Biochemist: The target is bacterial translation initiation factor IF-1: MTKEATIKVEGKVLEPLPNAMFRVELDNGHKVLAHVSGKMRMHFIKILPGDKVTLELSPYDLSKGRIVYRYK

The starting antibody Fv is: VH: EVKLVESGGGLVQPGGSLRLACATSGFKFGDFSMSWVRQPPGKALEWLGFILPRSFFGTTEYSASVKGRFTISRDNSQSSLYLQMNTLRAEDSATYYCARTSLGQGGKMEYWGQGTLVTVSA VL: DIVMTQSPSSLAVSAGEKVTMNCKSSQSLKSFFNDKSYLAWYQQKPGQSPKLLIYWESNRESGVPDRFTGSGSGTDFALTISSVQAEDLAVYYCKQSGSRQTFGGGTKLEIK

Modelled complex:
């Protein structure tokens, strides 16, 4: 069994939520809850509404994701 | 109304192959994840795998018991789900169900077909 | 894979009685995001396909009678039927979906 099954998708940040979470609308129209990756947090990358981002999702729960990249 | 109907079951010899189909209606098939689940006579349910919607690239995941032998596919234009079963063994004898799965709602399987029986016998 | 253990394997009760059946996972099923567990309960009546009763540990699926209640903690879960009726004769399965999905072995409920 592979240890890391993730799906990379792109989306637009809609709004911040409590506990350092964000609501993100994927390019396919689905909305997910996401947190920022530890690597992005270590580099103090700020996420604002309207930002284009890349997320990693688990194929076992498509309602949750991890933001791993922010486009300029 | 949501309907799922499995077909293609039957008697097959060990080492053989069989292709099951699940015809669906009453919902936008391409927007939903789909699962295959089997149940040997008198035994517990066993999840076999799922296939994600088109919007998630039709990604598949399998149980360890069937990975490498079974392949899940879908034809969104015909609202149909498929299970290709190769290298069949006696322990694959079961009723096979398809189920609509909402992975964003805790992985619930909210609609099930009536099942199709596969018997693998020498 | 996450192992799901159900108990008891079977039980028989009279109509109108309250029953509780249990399901234990080999590891926590809690979702980080919503503090709920990836745990569902299915009912399978004789000769029928499974039917979803409960998802997210305690959320009742639409159309499921109020007498069915799911509860639990990250590894210990229960399905309670507050007043068993004759049509509740079935095998009940718990299932986890936090990873590759796995079912428990089932609890058979008989009505005296």
């Amino acid at each position: 069994m592979t240890k890391e099954a993730t799906i990379k998708v792109e989306g637009k940040v809609l709004e911040p939520l409590p506990n350092a979470m964000f609501r993100v609308e994927l390019d396919n129209g689905h909305k997910v809850l996401a947190h920022v990756s530890g690597k992005m947090r270590m580099h103090f990358i700020k996420i604002l509404p309207g930002d284009k981002v890349t997320l990693e999702l688990s194929p076992y729960d498509l309602s949750k994701g991890r933001i791993v990249y922010r486009y300029k | 109304e949501v309907k799922l109907v499995e077909s293609g079951g039957g008697l097959v010899q060990p080492g053989g192959s069989l292709r099951l189909a699940c015809a669906t209606s009453g919902f936008k098939f391409g927007d939903f994840s789909m699962s295959w689940v089997r149940q040997p006579p008198g035994k517990a349910l066993e999840w076999l795998g799922f296939i994600l919607p088109r919007s998630f690239f039709g990604t598949t995941e399998y149980s360890a018991s069937v990975k490498g032998r079974f392949t899940i596919s879908r034809d969104n234009s015909q609202s149909s789900l498929y299970l290709q079963m190769n290298t069949l063994r006696a322990e694959d004898s079961a009723t096979y169900y398809c189920a609509r799965t909402s992975l964003g709602q805790g992985g619930k399987m909210e609609y099930w077909g009536q099942g199709t029986l596969v018997t693998v016998s020498a | 894979d996450i192992v799901m253990t159900q108990s008891p394997s079977s039980l028989a009760v009279s109509a109108g009685e309250k029953v509780t059946m249990n399901c234990k996972s080999s590891q926590s099923l809690k979702s980080f995001f919503n503090d709920k567990s990836y745990l569902a309960w299915y009912q399978q009546k004789p000769g029928q396909s499974p039917k979803l009763l409960i998802y997210w540990e305690s959320n009742r699926e639409s159309g499921v009678p109020d007498r069915f209640t799911g509860s639990g903690s990250g590894t210990d879960f229960a399905l309670t039927i507050s007043s068993v009726q004759a049509e509740d004769l079935a095998v009940y399965y718990c299932k986890q979906s936090g990873s590759r999905q796995t079912f428990g072995g089932g609890t058979k409920l008989e009505i005296k």

How does it sit?

Structural biologist: All structures and binding outcomes here are computed, not measured. Numbering runs sequentially along each chain. Heavy-chain Phe50, Leu52, Glu61 and Leu103, with light-chain Tyr38 and Arg100, surround the target's loop from Pro59 to Leu62. Heavy-chain Phe56 lies against target Leu26, His30, Leu57 and Leu62, while light-chain Phe33 meets target Met21, His35 and Lys64.

Biochemist: How does a candidate with heavy-chain G104F and light-chain Q101L fare?

Structural biologist: It scores far above the start and becomes the working design. In CDR-H3, Phe104 packs against target His30, Leu62 and Ser63, where glycine offered little. In CDR-L3, Leu101 gains target Tyr60. Heavy-chain Leu103 also reaches Tyr60 and forms a backbone hydrogen bond with Leu62. Added nonpolar burial probably helps, though neither replacement is isolated.

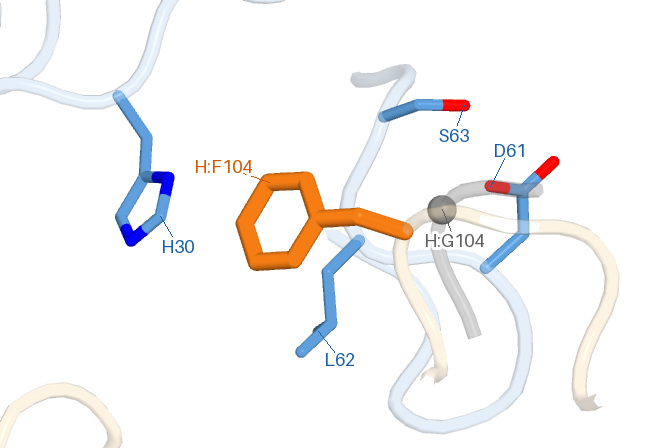
Heavy-chain G104F near target His30, Leu62 and Ser63, with the old side chain gray, the new orange and target residues blue. Throughout, dashed lines are the polar contacts of just the one model drawn; the discussion ignores those that don't recur across predictions.

Biochemist: What about heavy-chain S55Q, in CDR-H2?

Structural biologist: That scores below the working design. Both side chains touch target Asn28, but heavy-chain Phe57 and Thr59 lose target Ile7, suggesting that the longer glutamine nudges the loop.

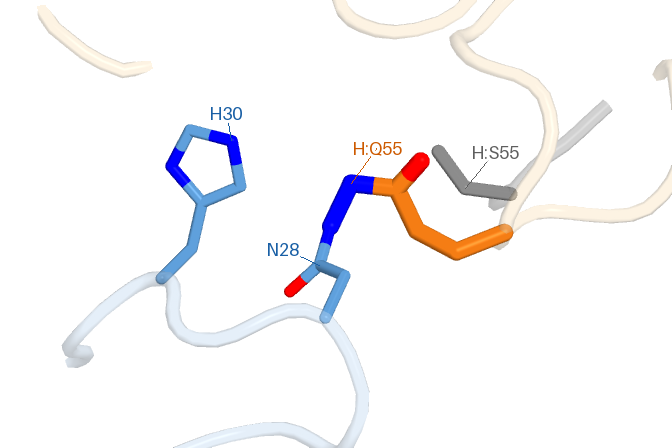
Heavy-chain S55Q beside target Asn28 and His30.

Biochemist: And light-chain F33M with R100K?

Structural biologist: The pair scores far below, with no reliable placement. Phe33 had rested on target Leu33, and Arg100 only grazed target Tyr60. Those contacts don't explain the drop.

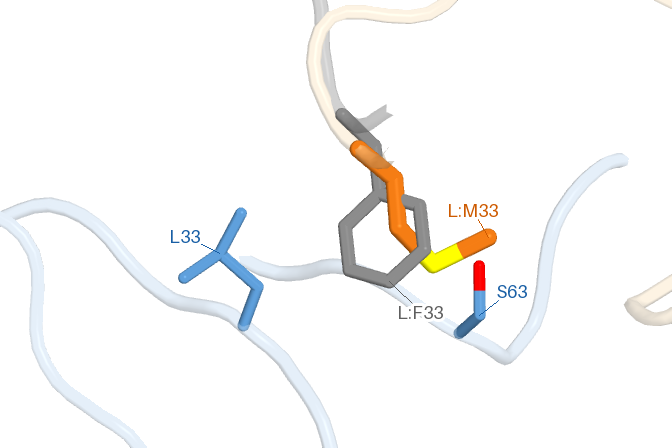
Light-chain F33M, overlaid on the earlier pose, near target Leu33 and Ser63.

Biochemist: Heavy-chain S55R with light-chain Y38Q and R100G?

Structural biologist: This candidate scores far below. Arg55 adds a hydrogen bond to target His30, but target Ile7 is lost, as with glutamine. Gln38 trades tyrosine's hydrogen bond to target Asp61 for one to the target's Tyr60 backbone, and Gly100 remains marginal. The new bonds apparently don't compensate.

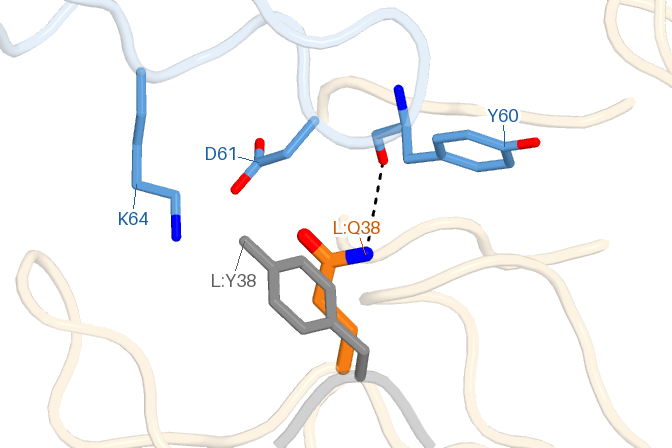
Light-chain Y38Q near target Tyr60, Asp61 and Lys64.

Biochemist: What comes of heavy-chain F56Y and F104I with light-chain F33M?

Structural biologist: They score above the working design, and all carry forward. Tyr56 keeps the ring's packing, adds target Val9 and hydrogen-bonds to target Asn28 and His30, suiting a greasy patch with a polar rim. Ile104 gives up target Ser63, while Met33 extends from target Leu33 to Ser63 and Lys64. Credit can't be divided, but methionine's success here casts suspicion on R100K earlier.

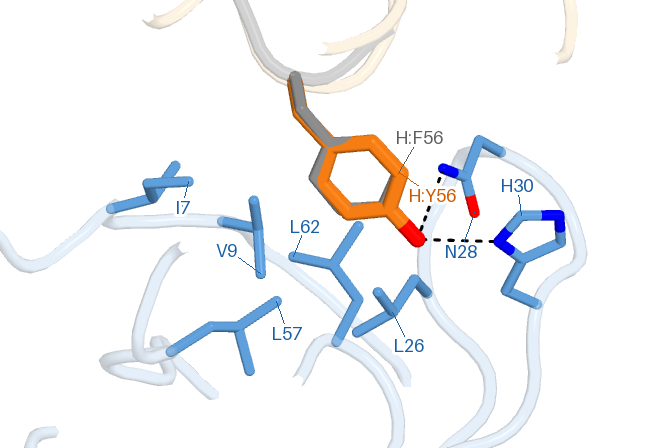
Heavy-chain F56Y among target Val9, Leu26, Asn28, His30, Leu57 and Leu62.

Biochemist: Heavy-chain T59Y with light-chain F32Y and R100L?

Structural biologist: Far below is where that scores, and its position is uncertain. Thr59 had touched target Ile7, Phe32 target Met21 and Lys64, and Arg100 hardly reached target Tyr60. Crowding by a tyrosine is possible, but unproven.

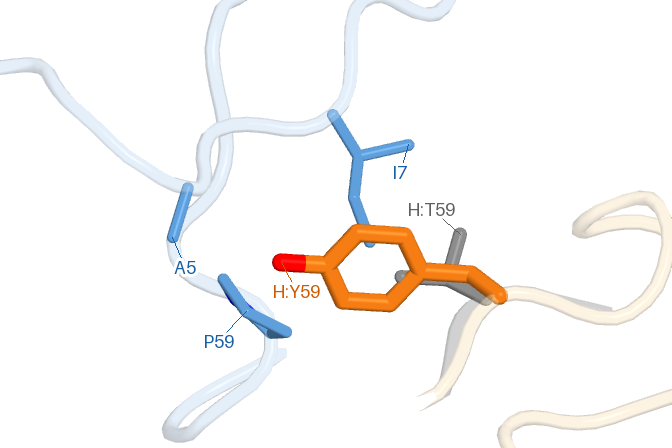
Heavy-chain T59Y, overlaid on the earlier pose, near target Ala5, Ile7 and Pro59.

Biochemist: Suppose we take heavy-chain F50L and L103I with light-chain S99V.

Structural biologist: The result scores far below, without a dependable pose. Ser99 was peripheral, but Phe50 covered target Pro59 and Tyr60, and Leu103 held target Tyr60 and Leu62. Shape may matter here as much as greasiness.

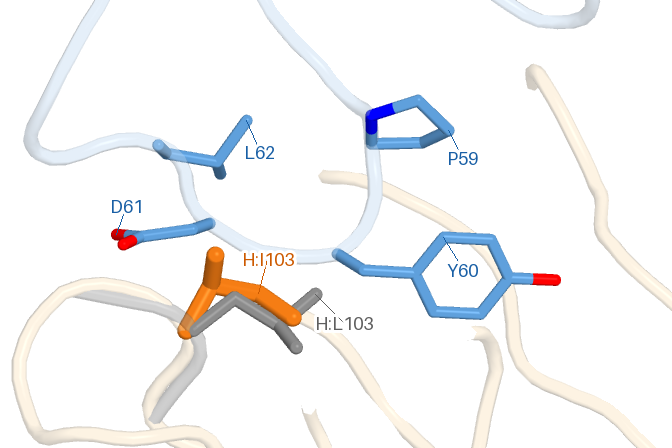
Heavy-chain L103I, overlaid on the earlier pose, beside target Pro59 through Leu62.

Biochemist: What does light-chain N34D do, in CDR-L1?

Structural biologist: It scores above and joins the working design. Asparagine had no lasting contact, whereas aspartate forms a salt bridge with target Lys64. Light-chain Tyr38 loses its hydrogen bond to that lysine, and Phe32 gains target His35. Charge pairing is the likely benefit of this lone replacement.

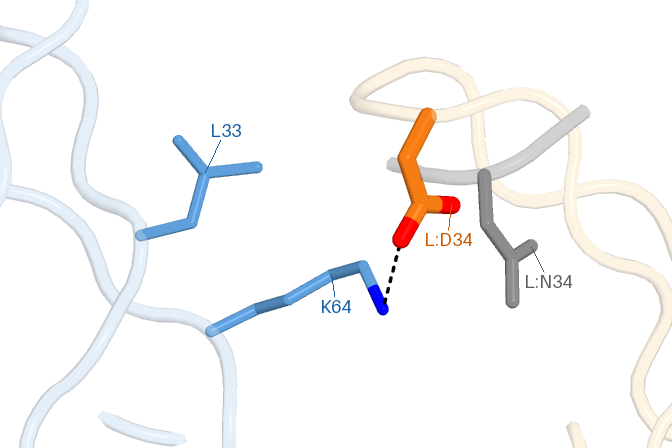
Light-chain N34D near target Leu33 and Lys64.

Biochemist: And light-chain Y38M, R100E and L101H?

Structural biologist: Together they score below. Met38 cannot keep tyrosine's hydrogen bond to target Asp61. His101 retains target Tyr60, but Glu100 loses most of arginine's packing there. Light-chain Asp34 also ends up near Asp61, where the like charges probably repel.

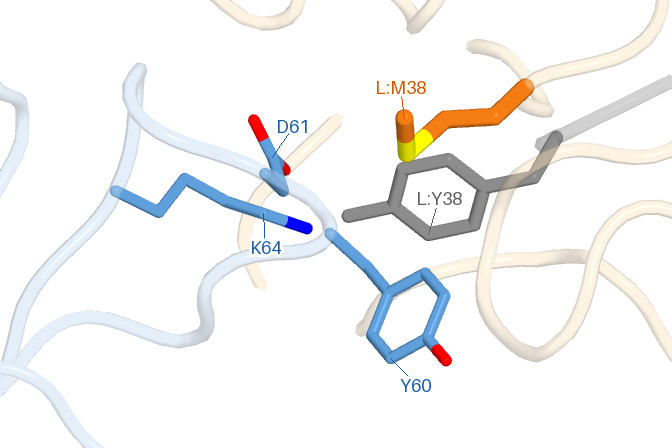
Light-chain Y38M beside target Tyr60, Asp61 and Lys64.

Biochemist: Light-chain S31Y?

Structural biologist: It scores far below. Serine and tyrosine both lie against target Lys64, so the contacts offer no explanation. Perhaps the ring is too bulky.

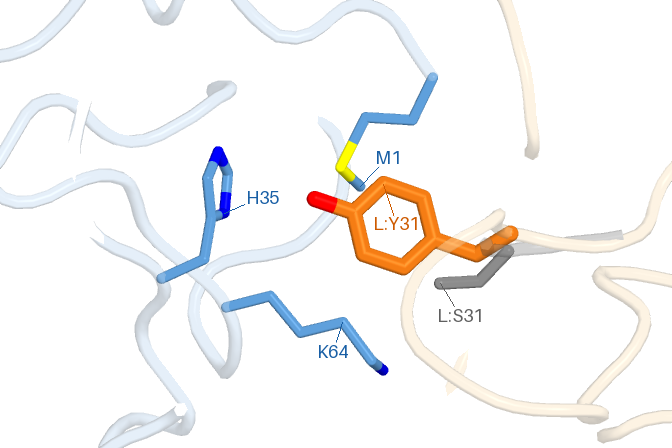
Light-chain S31Y near target Met1, His35 and Lys64.

Biochemist: How about heavy-chain Y56N with light-chain D34F?

Structural biologist: That pair scores far below and cannot be placed with confidence. Asparagine is probably too short and polar for tyrosine's patch around target Leu26, Leu57 and Leu62, and phenylalanine cannot form the salt bridge to target Lys64.

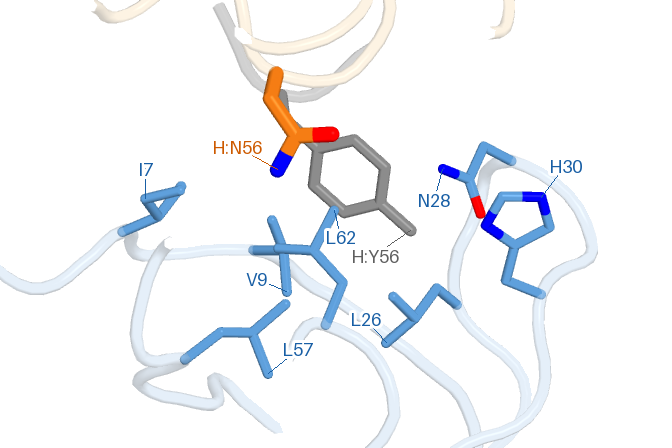
Heavy-chain Y56N, overlaid on the earlier pose, near target Leu26, Asn28, His30, Leu57 and Leu62.

Biochemist: Heavy-chain I104A with light-chain S31D?

Structural biologist: This scores about level, so the working design stays. Ala104 keeps target Leu62 and adds Ser63. Asp31 gains a salt bridge to target Lys64 but approaches the negative target Asp61, and heavy-chain Ser55 loses its hydrogen bond to target Asn28. Gains and losses may cancel.

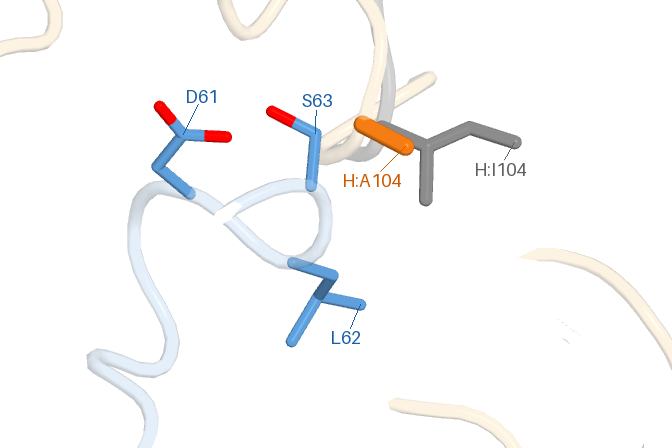
Heavy-chain I104A beside target Asp61, Leu62 and Ser63.

Biochemist: What of heavy-chain L103S with light-chain G98H and R100Y?

Structural biologist: The candidate scores far below, and the pose shifts. Ser103 adds a backbone hydrogen bond to target Asp61 but loses target Tyr60. His98 and Tyr100 engage target Ala5, while heavy-chain Trp47 leaves Tyr60 and Leu52 leaves target Pro59 and Leu62. New backbone bonds seem a poor exchange for that packing.

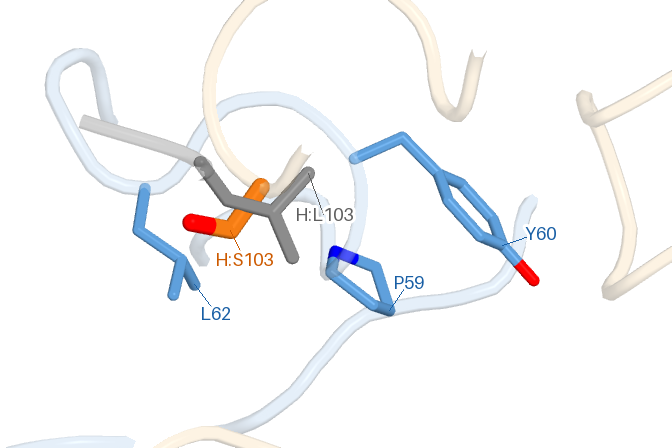
Heavy-chain L103S near target Pro59, Tyr60 and Leu62.

Biochemist: Heavy-chain F50Y and S55R with light-chain S31P?

Structural biologist: They score far below, leaving the binding arrangement unclear. The original residues touched target Pro59 and Tyr60, Asn28, and Lys64, respectively. An added hydroxyl, a longer side chain or a stiffened loop could each be responsible.

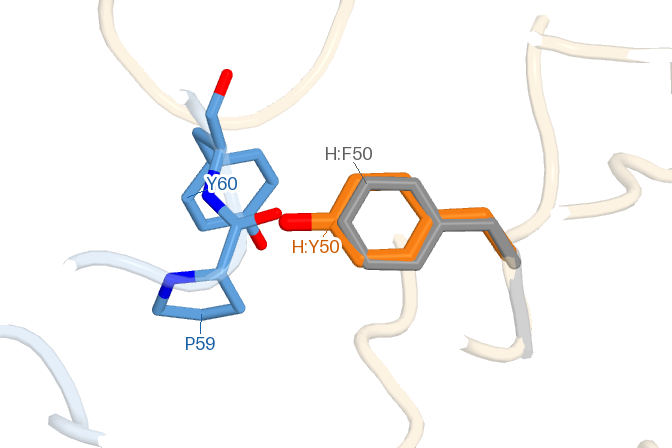
Heavy-chain F50Y, overlaid on the earlier pose, beside target Pro59 and Tyr60.

Biochemist: And heavy-chain L52M with light-chain M33I?

Structural biologist: That scores below. Met52 keeps its neighbours and adds target Ile7, but branched Ile33 loses target Ala34. Heavy-chain Trp47 and Leu103 both lose target Tyr60, which may be the greater cost.

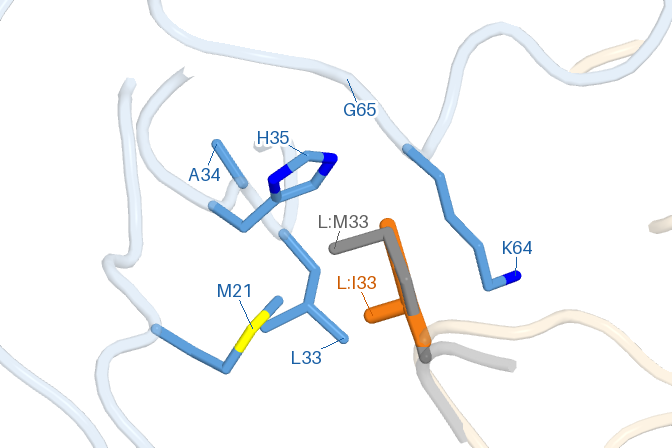
Light-chain M33I among target Met21, Leu33, Ala34, His35 and Lys64.

Biochemist: Heavy-chain L52K with L103R?

Structural biologist: These score far below, with no trustworthy pose. Both leucines packed against target Leu62, and burying charges on that nonpolar surface is probably costly.

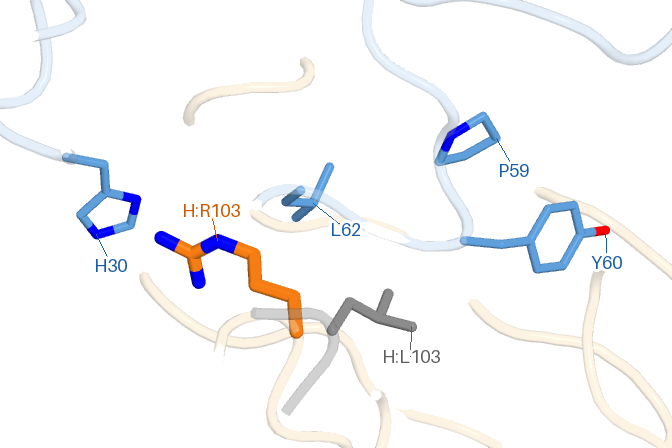
Heavy-chain L103R, overlaid on the earlier pose, near target Pro59, Tyr60 and Leu62.

Biochemist: What about heavy-chain L52V and L103R with light-chain S31T?

Structural biologist: Again the candidate scores far below. Shorter Val52 loses target Pro59, Arg103 keeps its backbone bond but loses target Tyr60, and Thr31 only brushes target Lys64. Heavy-chain Ser55 and Tyr56 also lose their hydrogen bonds to target Asn28, suggesting a broadly loosened fit.

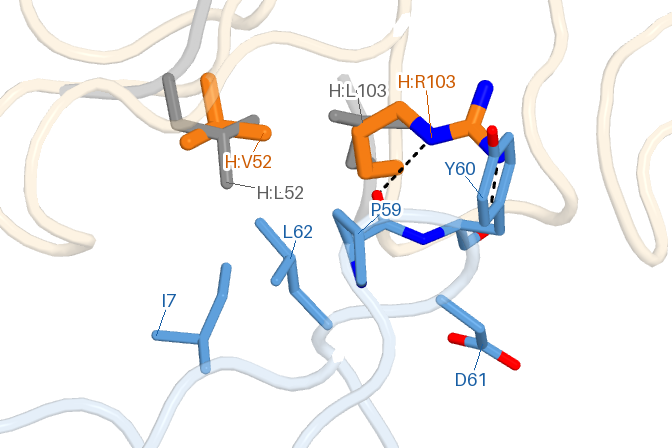
Heavy-chain L103R and L52V near target Ile7, Pro59, Tyr60 and Leu62.

Biochemist: Heavy-chain F57Y with light-chain S97R and S99Y?

Structural biologist: The combination scores far below, and no pose is convincing. Phe57 had packed on target Ile7, Ser97 skimmed target Tyr60, and Ser99 hydrogen-bonded to target Glu4. Large side chains in place of those serines may crowd CDR-L3.

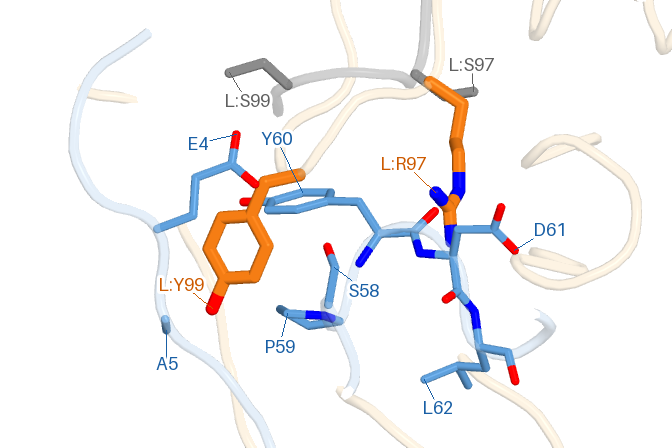
Light-chain S99Y and S97R, overlaid on the earlier pose, near target Glu4, Ala5 and Tyr60.

Biochemist: Which design is best overall?

Structural biologist: The one with heavy-chain F56Y and G104I and light-chain F33M, N34D and Q101L. It scores far above the start, with a confidently predicted interface.

Its sequence is: VH: EVKLVESGGGLVQPGGSLRLACATSGFKFGDFSMSWVRQPPGKALEWLGFILPRSYFGTTEYSASVKGRFTISRDNSQSSLYLQMNTLRAEDSATYYCARTSLIQGGKMEYWGQGTLVTVSA VL: DIVMTQSPSSLAVSAGEKVTMNCKSSQSLKSFMDDKSYLAWYQQKPGQSPKLLIYWESNRESGVPDRFTGSGSGTDFALTISSVQAEDLAVYYCKQSGSRLTFGGGTKLEIK

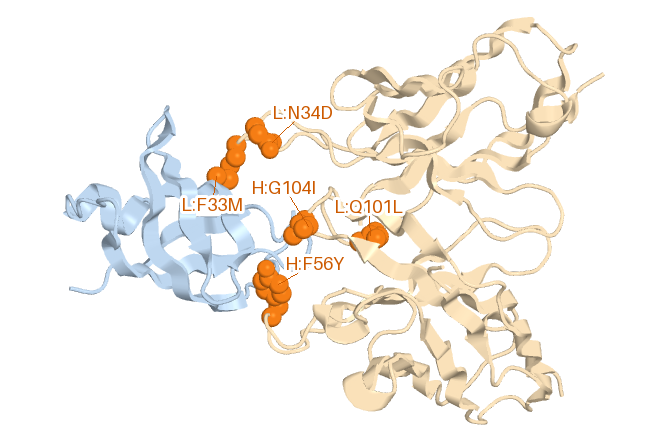
The final complex, with the target pale blue, the binder pale orange and side chains differing from the start as orange spheres.

Biochemist: So what does this target want?

Structural biologist: The predictions favor close, largely nonpolar packing around target Pro59, Tyr60 and Leu62. That comes from heavy-chain Trp47, Phe50, Leu52, Leu103 and a nonpolar residue at 104, plus light-chain Arg100 and Leu101. They favor a ring with a hydroxyl at heavy-chain 56, covering the target's leucines while bonding to its Asn28 and His30. On the light chain, they favor flexible Met33 along target Leu33 to His35, Tyr38 bonding to target Asp61, and an acid at 34 facing target Lys64.

They disfavor long side chains at heavy-chain 55, a large ring at light-chain 31, positive charges in place of the leucines covering target Leu62, and probably acids too near target Asp61. Every candidate replacing heavy-chain Phe50, Leu52 or Leu103, or light-chain Arg100, scores below its working design, though always alongside other replacements.